Changes to an antibody Fv directed at steroid Delta-isomerase

The target was steroid Delta-isomerase from Pseudomonas putida: MNLPTAQEVQGLMARYIELVDVGDIEAIVQMYADDATVEDPFGQPPIHGREQIAAFYRQGLGGGKVRACLTGPVRASHNGCGAMPFRVEMVWNGQPCALDVIDVMRFDEHGRIQTMQAYWSEVNLSVREPQ

The starting binder had a heavy chain (HC) and a light chain (LC), each numbered sequentially: VH: QVQLQESGPGLVKPSQTLSLTCSFSGFSLSTDSVGVGWIRQPSGKGLEWLAHIWSDDVKYYNPSLKSRLTISKDTSKNQVSLKITSVTAADTAVYFCAHLGGGPPSFDYWGQGTLVTVSS VL: DIQMTQSTSSLSASVGDRVTITCRASQSSSGSLNWYQQKPGKAVKLLIYYAKLLQSGVPSRFSGSGSGTDYTLTISSLQQEDFATYFCQQYYNGVLTFGQGTKLEIK

In silico complex, binder last:
């Protein structure tokens, strides 16, 4: 695949959210370039390369209690970039929680994620009463 | 339900290797997405993280001590071990192991600690 | 590398007081900050995780706040059992760093 078109960026980023929702860590990692960077949350120093990225997703998703869905359309540019709003639901120490996140991605000439920046902080966290 | 217990030699001579074992129950390093870490506290001083290991065998070490530390797990025995080489009097401390939750990382359950004295 | 500073090493207070303990990180955090309580002869306890989330079984008089580099632990009405040493701790990229601790003593 060459540099993805705006329509292809939309499809790739929607697929990423589907993979997060089901927790398919290996498939998520395969979406990344070998030398990709992840800033999650944005404002922290980036993690670099597929090995660190795999460890990151194993820690976040490996418990199997994470669900994710888009909360609006994927915005895509003509230069292989996109941004999307989505919501992640998880259980932390028995407490149901949710995060409202925007991911910003840049794709390379092979259609792999070269950079990913996740915009969120504690102000985007909702905590529900455990039942 | 989650319980951790440290065991160690009590007394170690300088230059020797300190070996510590954390035995735990109430969770699994083979089926759960969690970790176990080691923290020490010299008498009258603060807490110092040493190392931790995740269920997928990813390991992290305190950068200032990394060359002397080895952490490992034995999932069949529900144990995590720490080795510290070339000990000195500065390694005299109470050593704790603790459960490290999968998200967000925090030491949510601790052992009681075991004292190790380095003395010639 | 990240340093955690608790500028007050010892704090005196009376039962019923509102107490605030501060922690400053040398590098900005997105809430990967925890608070622990240590009493002599007892296991260390997690109080607050992710800057503001209350651990199960911790009394509601404990709360956490802050963002970026500045964080606080607040005890809204101090009880006899709250006299202890309190540590903040940050998790960043697999590295955990504790503050020096703040000992809370009876006035």
């Amino acid at each position: 695949m060459n540099l993805p078109t705006a329509q292809e960026v939309q499809g790739l980023m929607a697929r990423y959210i589907e993979l997060v929702d089901v927790g398919d860590i290996e498939a998520i990692v395969q979406m990344y370039a070998d030398d990709a960077t992840v800033e999650d949350p944005f404002g922290q120093p980036p993690i670099h390369g597929r090995e660190q990225i795999a460890a990151f997703y194993r820690q976040g998703l490996g418990g199997g209690k994470v669900r994710a869905c888009l909360t609006g359309p994927v915005r895509a540019s003509h230069n292989g970039c996109g941004a999307m709003p989505f919501r992640v639901e998880m259980v932390w120490n028995g407490q149901p929680c949710a995060l409202d996140v925007i991911d910003v991605m840049r794709f390379d000439e092979h259609g792999r994620i070269q950079t990913m920046q996740a915009y969120w902080s504690e102000v985007n966290l909702s905590v529900r009463e455990p039942q | 339900q989650v319980q951790l217990q440290e065991s160690g030699p009590g007394l170690v001579k300088p230059s020797q290797t300190l070996s510590l074992t954390c035995s735990f129950s109430g969770f699994s390093l083979s089926t759960d997405s969690v970790g176990v870490g080691w923290i020490r506290q010299p008498s009258g001083k603060g807490l110092e993280w040493l190392a931790h290991i995740w269920s997928d065998d990813v390991k992290y070490y305190n950068p200032s001590l990394k060359s002397r530390l080895t952490i490992s797990k034995d999932t069949s025995k529900n144990q995590v071990s720490l080795k510290i080489t070339s000990v000195t009097a500065a390694d005299t401390a109470v050593y704790f192991c603790a459960h490290l939750g999968g998200g967000p990382p925090s030491f949510d359950y601790w052992g009681q600690g075991t004292l190790v004295t380095v003395s010639s | 590398d990240i340093q955690m500073t608790q500028s007050t090493s010892s704090l005196s207070a009376s039962v019923g007081d509102r107490v605030t303990i501060t922690c400053r990180a040398s590098q900005s955090s997105s809430g990967s900050l925890n608070w622990y309580q240590q009493k002599p002869g007892k296991a260390v306890k997690l109080l607050i995780y992710y800057a503001k989330l209350l651990q199960s079984g911790v009394p509601s008089r404990f709360s956490g706040s802050g963002s970026g580099t500045d964080y606080t632990l607040t005890i809204s009405s101090l009880q006899q059992e709250d006299f202890a040493t309190y540590f903040c701790q940050q998790y960043y990229n697999g590295v955990l760093t504790f503050g020096q601790g703040t000992k809370l003593e009876i006035k």

All structures and binding effects were predicted from computer models, and none was measured.

Design 1. The first changes were glutamine in place of HC Tyr60 and asparagine in place of both LC Tyr49 and LC Gln55. The starting binder, which served as the baseline, had no reliable placement on the target, so its contacts were unknown. Predicted binding worsened. The variant could not be placed either, leaving the loss unexplained.

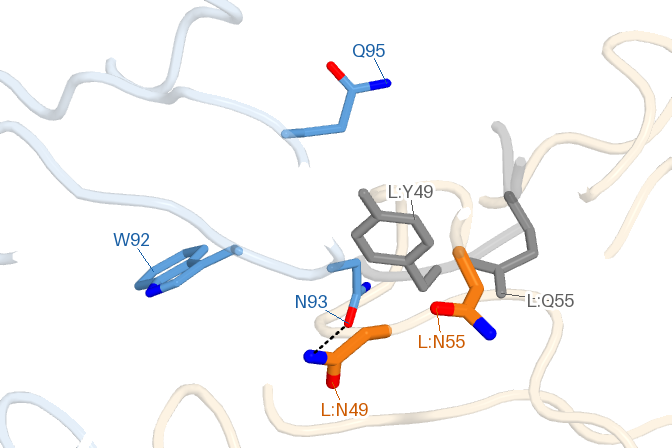
Asparagine in place of LC Tyr49 and LC Gln55, with old side chains gray, new ones orange, and target Trp92, Asn93 and Gln95 blue. Here and below, any dashes link polar atoms that lie close in one sampled model; some don't hold up in repeat predictions, and the text doesn't count them.

Design 2. This design had glutamine in place of LC Ser28 and valine in place of LC Tyr50, loop residues with no known partners. Given these changes, the binder was expected to bind about as before. Its position remained uncertain, and the baseline stood.

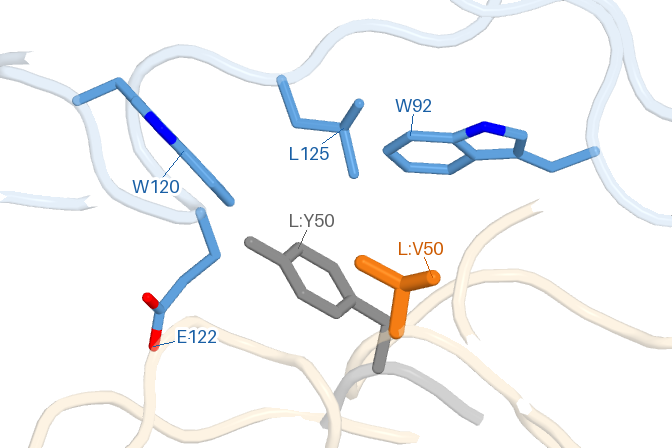
Valine in place of LC Tyr50, with target Trp92, Trp120, Glu122 and Leu125.

Design 3. Valine went in place of HC Gly103 and tyrosine in place of LC Asn93, in the third binding loop of each chain. Predicted affinity fell below the baseline. Neither model was dependable enough to suggest why.

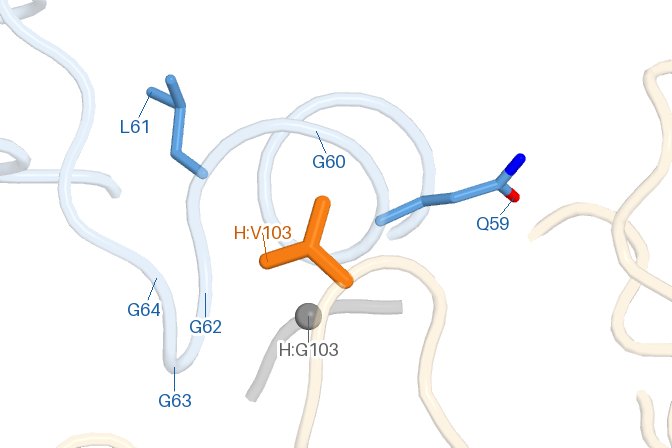
Valine in place of HC Gly103, with target Gln59 through Gly64 and the old binder superimposed on the new pose.

Design 4. Three small loop residues were enlarged, with asparagine in place of HC Ser33, aspartate in place of HC Gly103 and tyrosine in place of LC Ser30. Modelled binding weakened, again without trustworthy contacts to interpret.

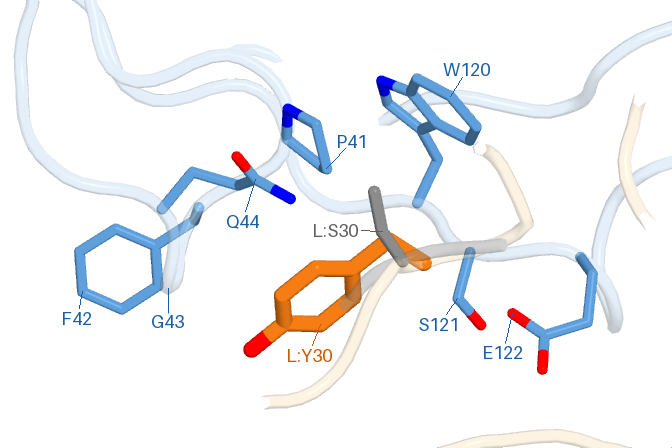
Tyrosine in place of LC Ser30, with target Pro41 through Gln44 and Trp120 through Glu122.

Design 5. Valine went in place of HC Ser33 in CDR-H1, and aspartate in place of HC Val58 in CDR-H2. With this pair, the binder was expected to bind less well. Its placement was unresolved, and the starting sequence remained the baseline.

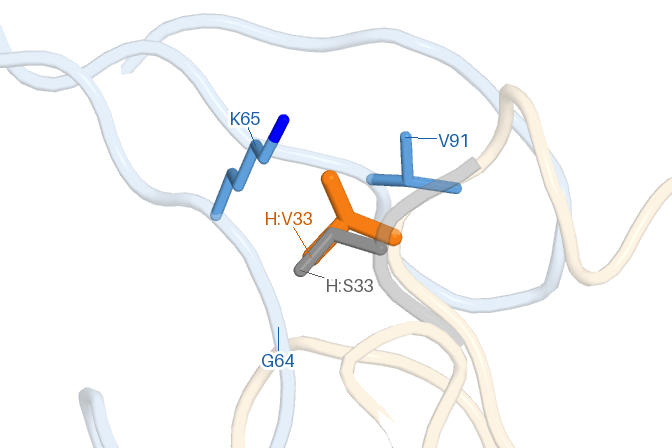
Valine in place of HC Ser33, with target Gly64, Lys65 and Val91 and the old binder superimposed on the new pose.

Design 6. Valine in place of HC Ser33 and aspartate in place of HC Val58 were joined by lysine in place of HC Pro105, in CDR-H3. Predicted affinity rose greatly, and this became the baseline. The binder now had a defined position, with HC Val33 against target Gln59, Gly62 and Gly63, and HC Asp58 hydrogen-bonded to target Gln59. Only the lysine distinguished this design from design 5, yet it made no lasting target contact. Removing proline's backbone constraint may have let the loop adopt a more suitable shape.

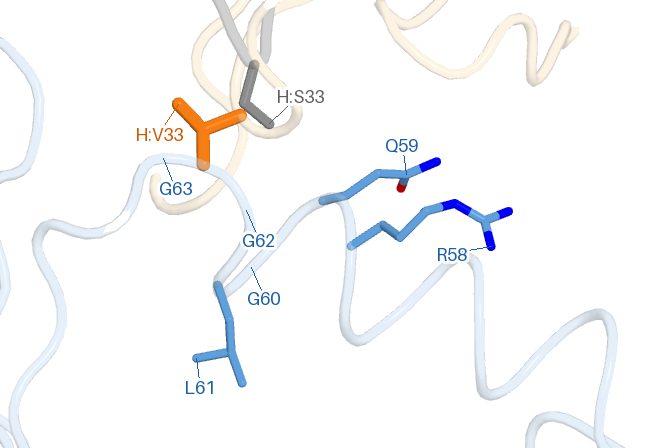
Valine in place of HC Ser33, with target Arg58 through Gly63.

Design 7. Serine returned in place of HC Val33 and valine in place of HC Asp58, both partners of target Gln59. Phenylalanine went in place of LC Tyr50, which lay against target Trp92, Trp120, Glu122 and Leu125. Predicted binding held, and the baseline was kept. HC Ser33 hydrogen-bonded to the target Arg58 backbone, HC Val58 met target Ala55, and LC Phe50 retained the hydrophobic partners. This supported the change at HC 105 as the source of the earlier gain.

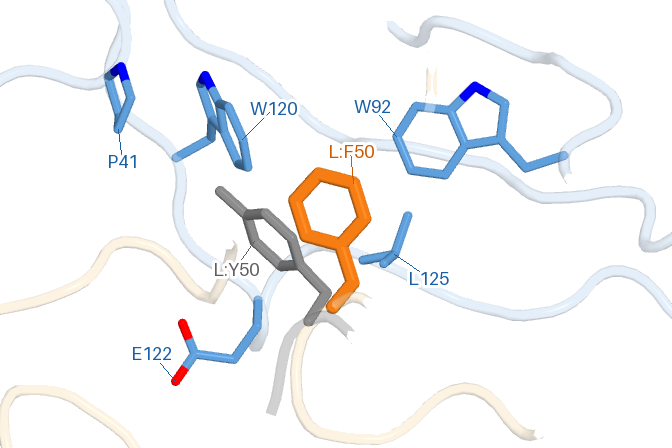
Phenylalanine in place of LC Tyr50, with target Trp92, Trp120, Glu122 and Leu125.

Design 8. Glutamine went in place of both HC Trp54, which rested on target Gln59, and HC Asp56, which formed a salt bridge with target Arg58. Valine went in place of HC Gly103, which grazed target Gln59 and Trp92. So altered, the binder was expected to bind far worse, and it could no longer be placed reliably. Lost aromatic packing, lost charge or a crowded CDR-H3 could each have contributed.

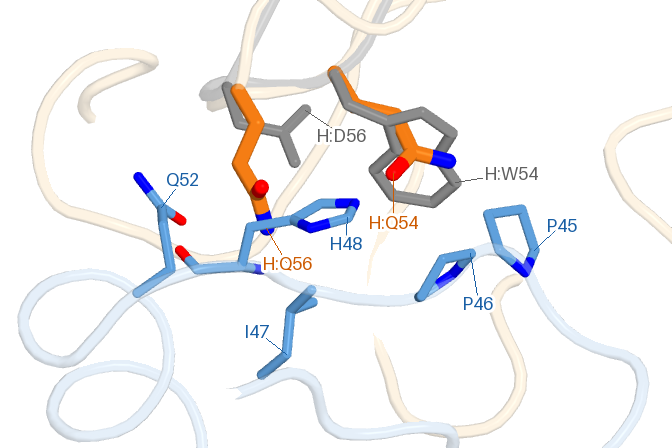
Glutamine in place of HC Trp54 and HC Asp56, with target Pro45 through His48 and Gln52 and the old binder superimposed on the new pose.

Design 9. The changes were leucine in place of HC Trp54, asparagine in place of HC Asp108 and asparagine in place of LC Gly31. The old residues touched target Gln59, Asn93 and, faintly, Glu122, respectively. Computed affinity diminished. HC Leu54 still met target Gln59, HC Asn108 hydrogen-bonded to target Asn93, and LC Asn31 reached target Trp120 and Glu122. However, LC Ser30 and LC Tyr49 lost packing, which, with the smaller side chain at HC 54, may have outweighed the gains.

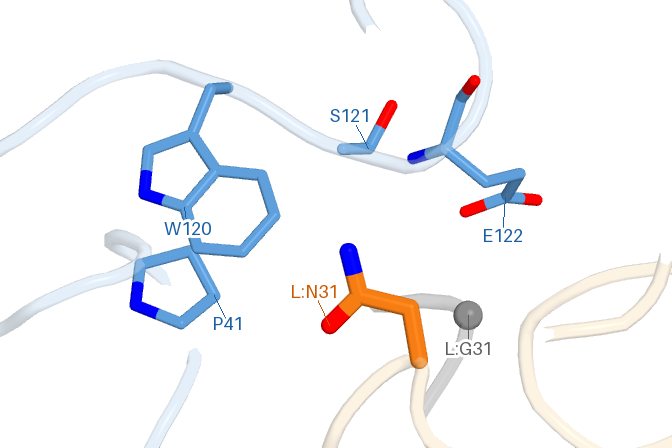
Asparagine in place of LC Gly31, with target Pro41 and Trp120 through Glu122.

Design 10. Tyrosine went in place of LC Ser29, which brushed target Gln44, and phenylalanine in place of framework residue LC Tyr49, which hydrogen-bonded to target Gln95 and the Trp92 backbone. Valine went in place of LC Tyr50, on the hydrophobic patch around target Trp92. Predicted binding was little changed, so the baseline stood. LC Phe49 lacked the hydrogen bonds, and LC Val50 kept only target Trp92 and Leu125. Packing of LC Tyr29 on target Gln44, and new CDR-H2 bonds to target Arg58 and Gln59, perhaps compensated.

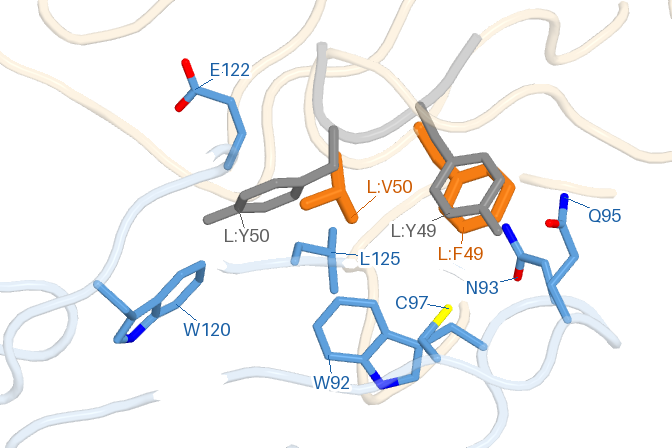
Phenylalanine in place of LC Tyr49 and valine in place of LC Tyr50, with target Trp92, Asn93, Gln95, Trp120 and Leu125.

Design 11. Threonine went in place of HC Ser106, which hydrogen-bonded to target Asn93, phenylalanine in place of LC Tyr50 on the hydrophobic patch, and alanine in place of LC Leu96, which had no persistent target contact. The binder was expected to bind slightly better, and all three changes entered the baseline. LC Phe50 kept tyrosine's partners, while neither HC Thr106 nor LC Ala96 consistently touched the target. The gain may have been indirect, since HC Trp54 and HC Lys105 made new contacts with target Gln59.

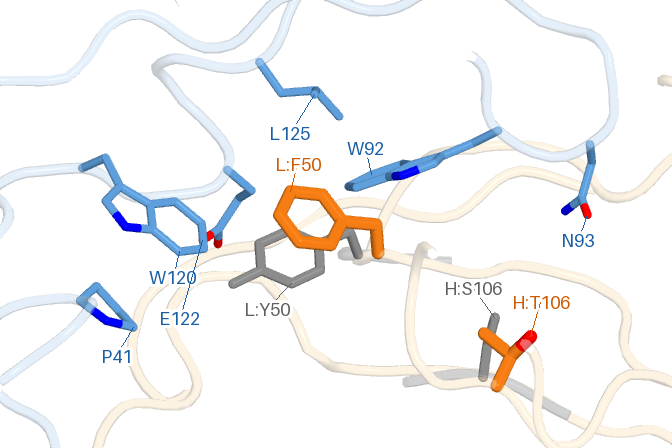
Phenylalanine in place of LC Tyr50 and threonine in place of HC Ser106, with target Trp92, Asn93, Trp120 and Leu125.

Design 12. Serine again went in place of HC Val33, which touched target Gly62, and valine in place of HC Asp58, which hydrogen-bonded to target Gln59. Predicted affinity improved, making this the baseline. HC Ser33 hydrogen-bonded to the target Arg58 backbone, and HC Val58 lay against target Ala55. Serine plausibly suited the exposed backbone, and valine the alanine methyl group. The same pair had brought no net gain in design 7, so its value apparently depended on the surrounding sequence.

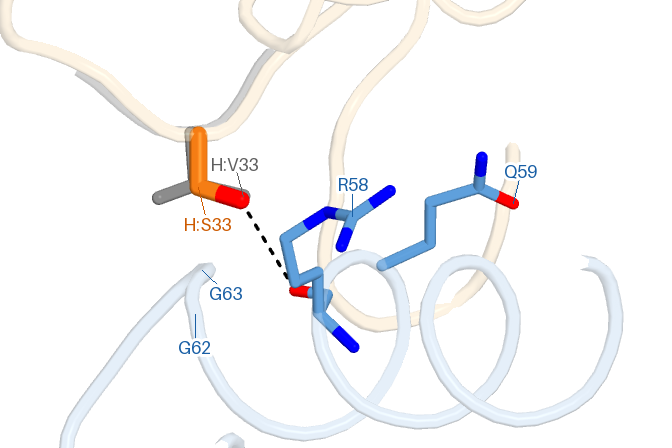
Serine in place of HC Val33, with target Arg58, Gln59, Gly62 and Gly63.

Design 13. Leucine went in place of HC Tyr60, a hydrogen-bond partner of target Gln59. Tyrosine went in place of both LC Ser30, which touched target Pro41, and LC Leu53, which touched target Trp92 and Leu125. Modelled binding worsened sharply, and no dependable placement remained. Leucine's side chain could not supply the hydrogen bond, and the added rings may have crowded the interface.

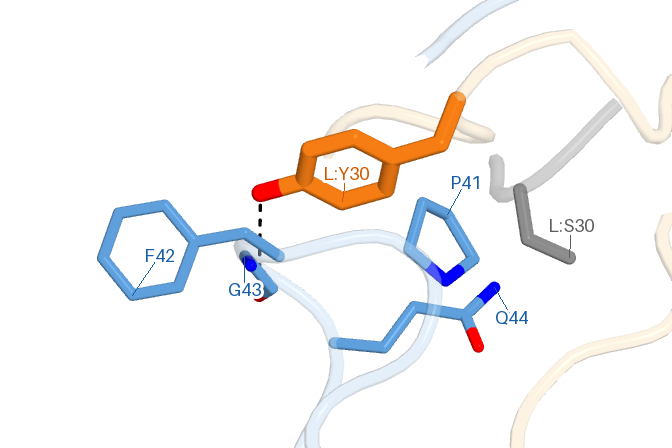
Tyrosine in place of LC Ser30, with target Pro41 through Gln44.

Design 14. This design had glutamine in place of HC Asp56, tryptophan in place of LC Ser30 and leucine in place of LC Gln55. The old residues engaged target Arg58, Pro41 and Asn93, respectively. The binder was expected to bind much more weakly. LC Trp30 spread across target Pro41, Gly43, Gln44 and Ser121, but HC Gln56 lost the salt bridge and LC Leu55 the hydrogen bond to target Asn93. Broader packing apparently did not make up for these polar interactions.

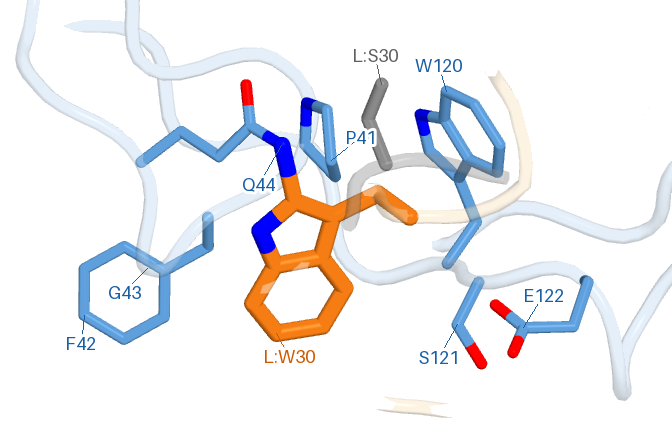
Tryptophan in place of LC Ser30, with target Pro41 through Gln44 and Trp120 through Glu122.

Design 15. Glutamate went in place of HC Asp56, tyrosine in place of HC Lys105 and tryptophan in place of LC Asn93. The old residues contacted target Arg58, Gln59 and Ile47, respectively. Predicted affinity was retained, and the baseline stayed. HC Glu56 touched target Arg58 without a salt bridge, HC Tyr105 hydrogen-bonded to the target Gly60 backbone, and LC Trp93 covered target Ile47, Gln52, Ala55 and Phe56. Gains and losses probably balanced, and lysine itself seemed dispensable at HC 105.

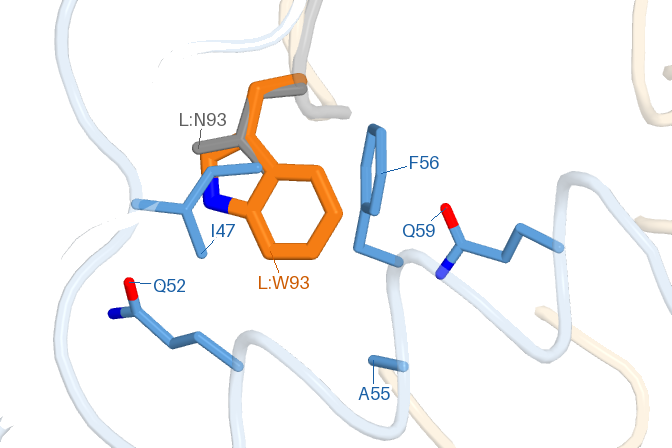
Tryptophan in place of LC Asn93, with target Ile47, Gln52, Ala55 and Phe56.

Design 16. Histidine went in place of HC Trp54, isoleucine in place of LC Phe50 and serine in place of LC Gln55. The old residues met target Gln59, the hydrophobic patch and target Asn93, respectively. Computed binding deteriorated greatly. HC His54 kept its partner, but LC Ile50 lost target Trp120 and Glu122, and LC Ser55 scarcely reached target Asn93. Valine at LC 50 had shed the same contacts without net cost in design 10, so the missing ring alone was an unlikely explanation.

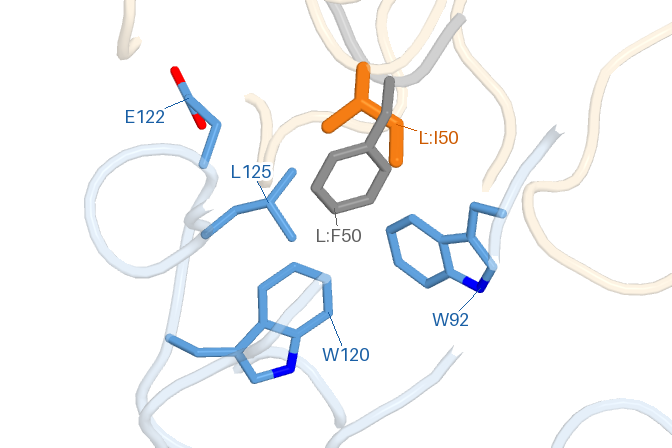
Isoleucine in place of LC Phe50, with target Trp92, Trp120, Glu122 and Leu125.

Design 17. Tyrosine went in place of both HC Asp56 and HC Lys105, and serine in place of HC Tyr60. The aspartate had paired with target Arg58, and the others with target Gln59. The binder was expected to bind far less well. Both new tyrosines made hydrogen bonds, but the salt bridge vanished and HC Ser60 had no stable target contact. Since design 15 had tolerated HC Tyr105, the CDR-H2 changes were the likelier cause.

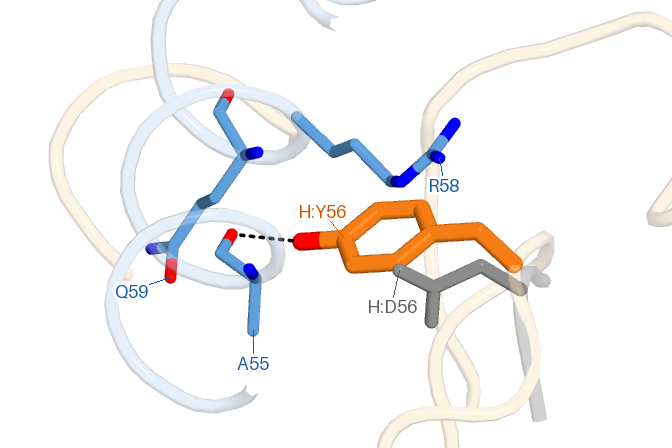
Tyrosine in place of HC Asp56, with target Ala55, Arg58 and Gln59.

Design 18. Valine went in place of HC Ser33, tyrosine in place of HC Trp54 and phenylalanine in place of HC Pro104. The old residues contacted the target's Arg58 backbone, Gln59 and Trp92, respectively. Predicted affinity dropped far below the baseline. The binder's position became uncertain, so contacts could not apportion the loss.

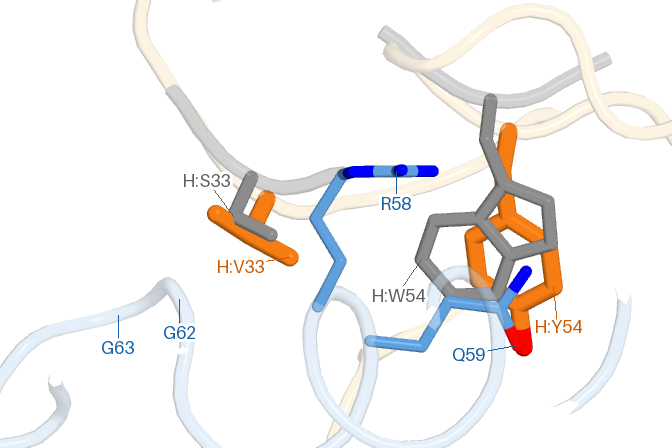
Valine in place of HC Ser33 and tyrosine in place of HC Trp54, with target Arg58, Gln59, Gly62 and Gly63.

Design 12 was the best overall, with far better predicted binding than the start and an interface modelled with moderate confidence. It carried lysine in place of HC Pro105, threonine in place of HC Ser106, phenylalanine in place of LC Tyr50 and alanine in place of LC Leu96.

Its sequence was: VH: QVQLQESGPGLVKPSQTLSLTCSFSGFSLSTDSVGVGWIRQPSGKGLEWLAHIWSDDVKYYNPSLKSRLTISKDTSKNQVSLKITSVTAADTAVYFCAHLGGGPKTFDYWGQGTLVTVSS VL: DIQMTQSTSSLSASVGDRVTITCRASQSSSGSLNWYQQKPGKAVKLLIYFAKLLQSGVPSRFSGSGSGTDYTLTISSLQQEDFATYFCQQYYNGVATFGQGTKLEIK

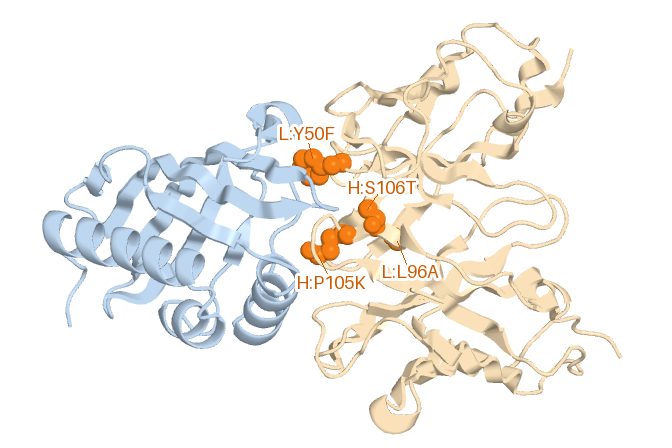
The final complex, with the target pale blue, the binder pale orange and side chains that differ from the start as orange spheres.

The predictions favored a binder that engaged two main surfaces. Along the target helix bearing Ala55, Arg58 and Gln59, they favored a small hydrogen-bonding residue at HC 33, tryptophan at HC 54, an acidic residue at HC 56, valine at HC 58 and tyrosine at HC 60. On the target patch of Trp92, Trp120 and Leu125, they favored hydrophobic side chains such as LC Phe50, LC Leu53 and HC Pro104, with LC Tyr49 and LC Gln55 hydrogen-bonding to neighboring target Asn93.

The clearest preference was against proline at HC 105, where lysine served and tyrosine was tolerated. The predictions also disfavored designs that removed the charge at HC 56, replaced HC Trp54, HC Tyr60, HC Gly103 or LC Gln55, or put a large ring at LC 30. Those changes always came with others, so their individual costs remained uncertain.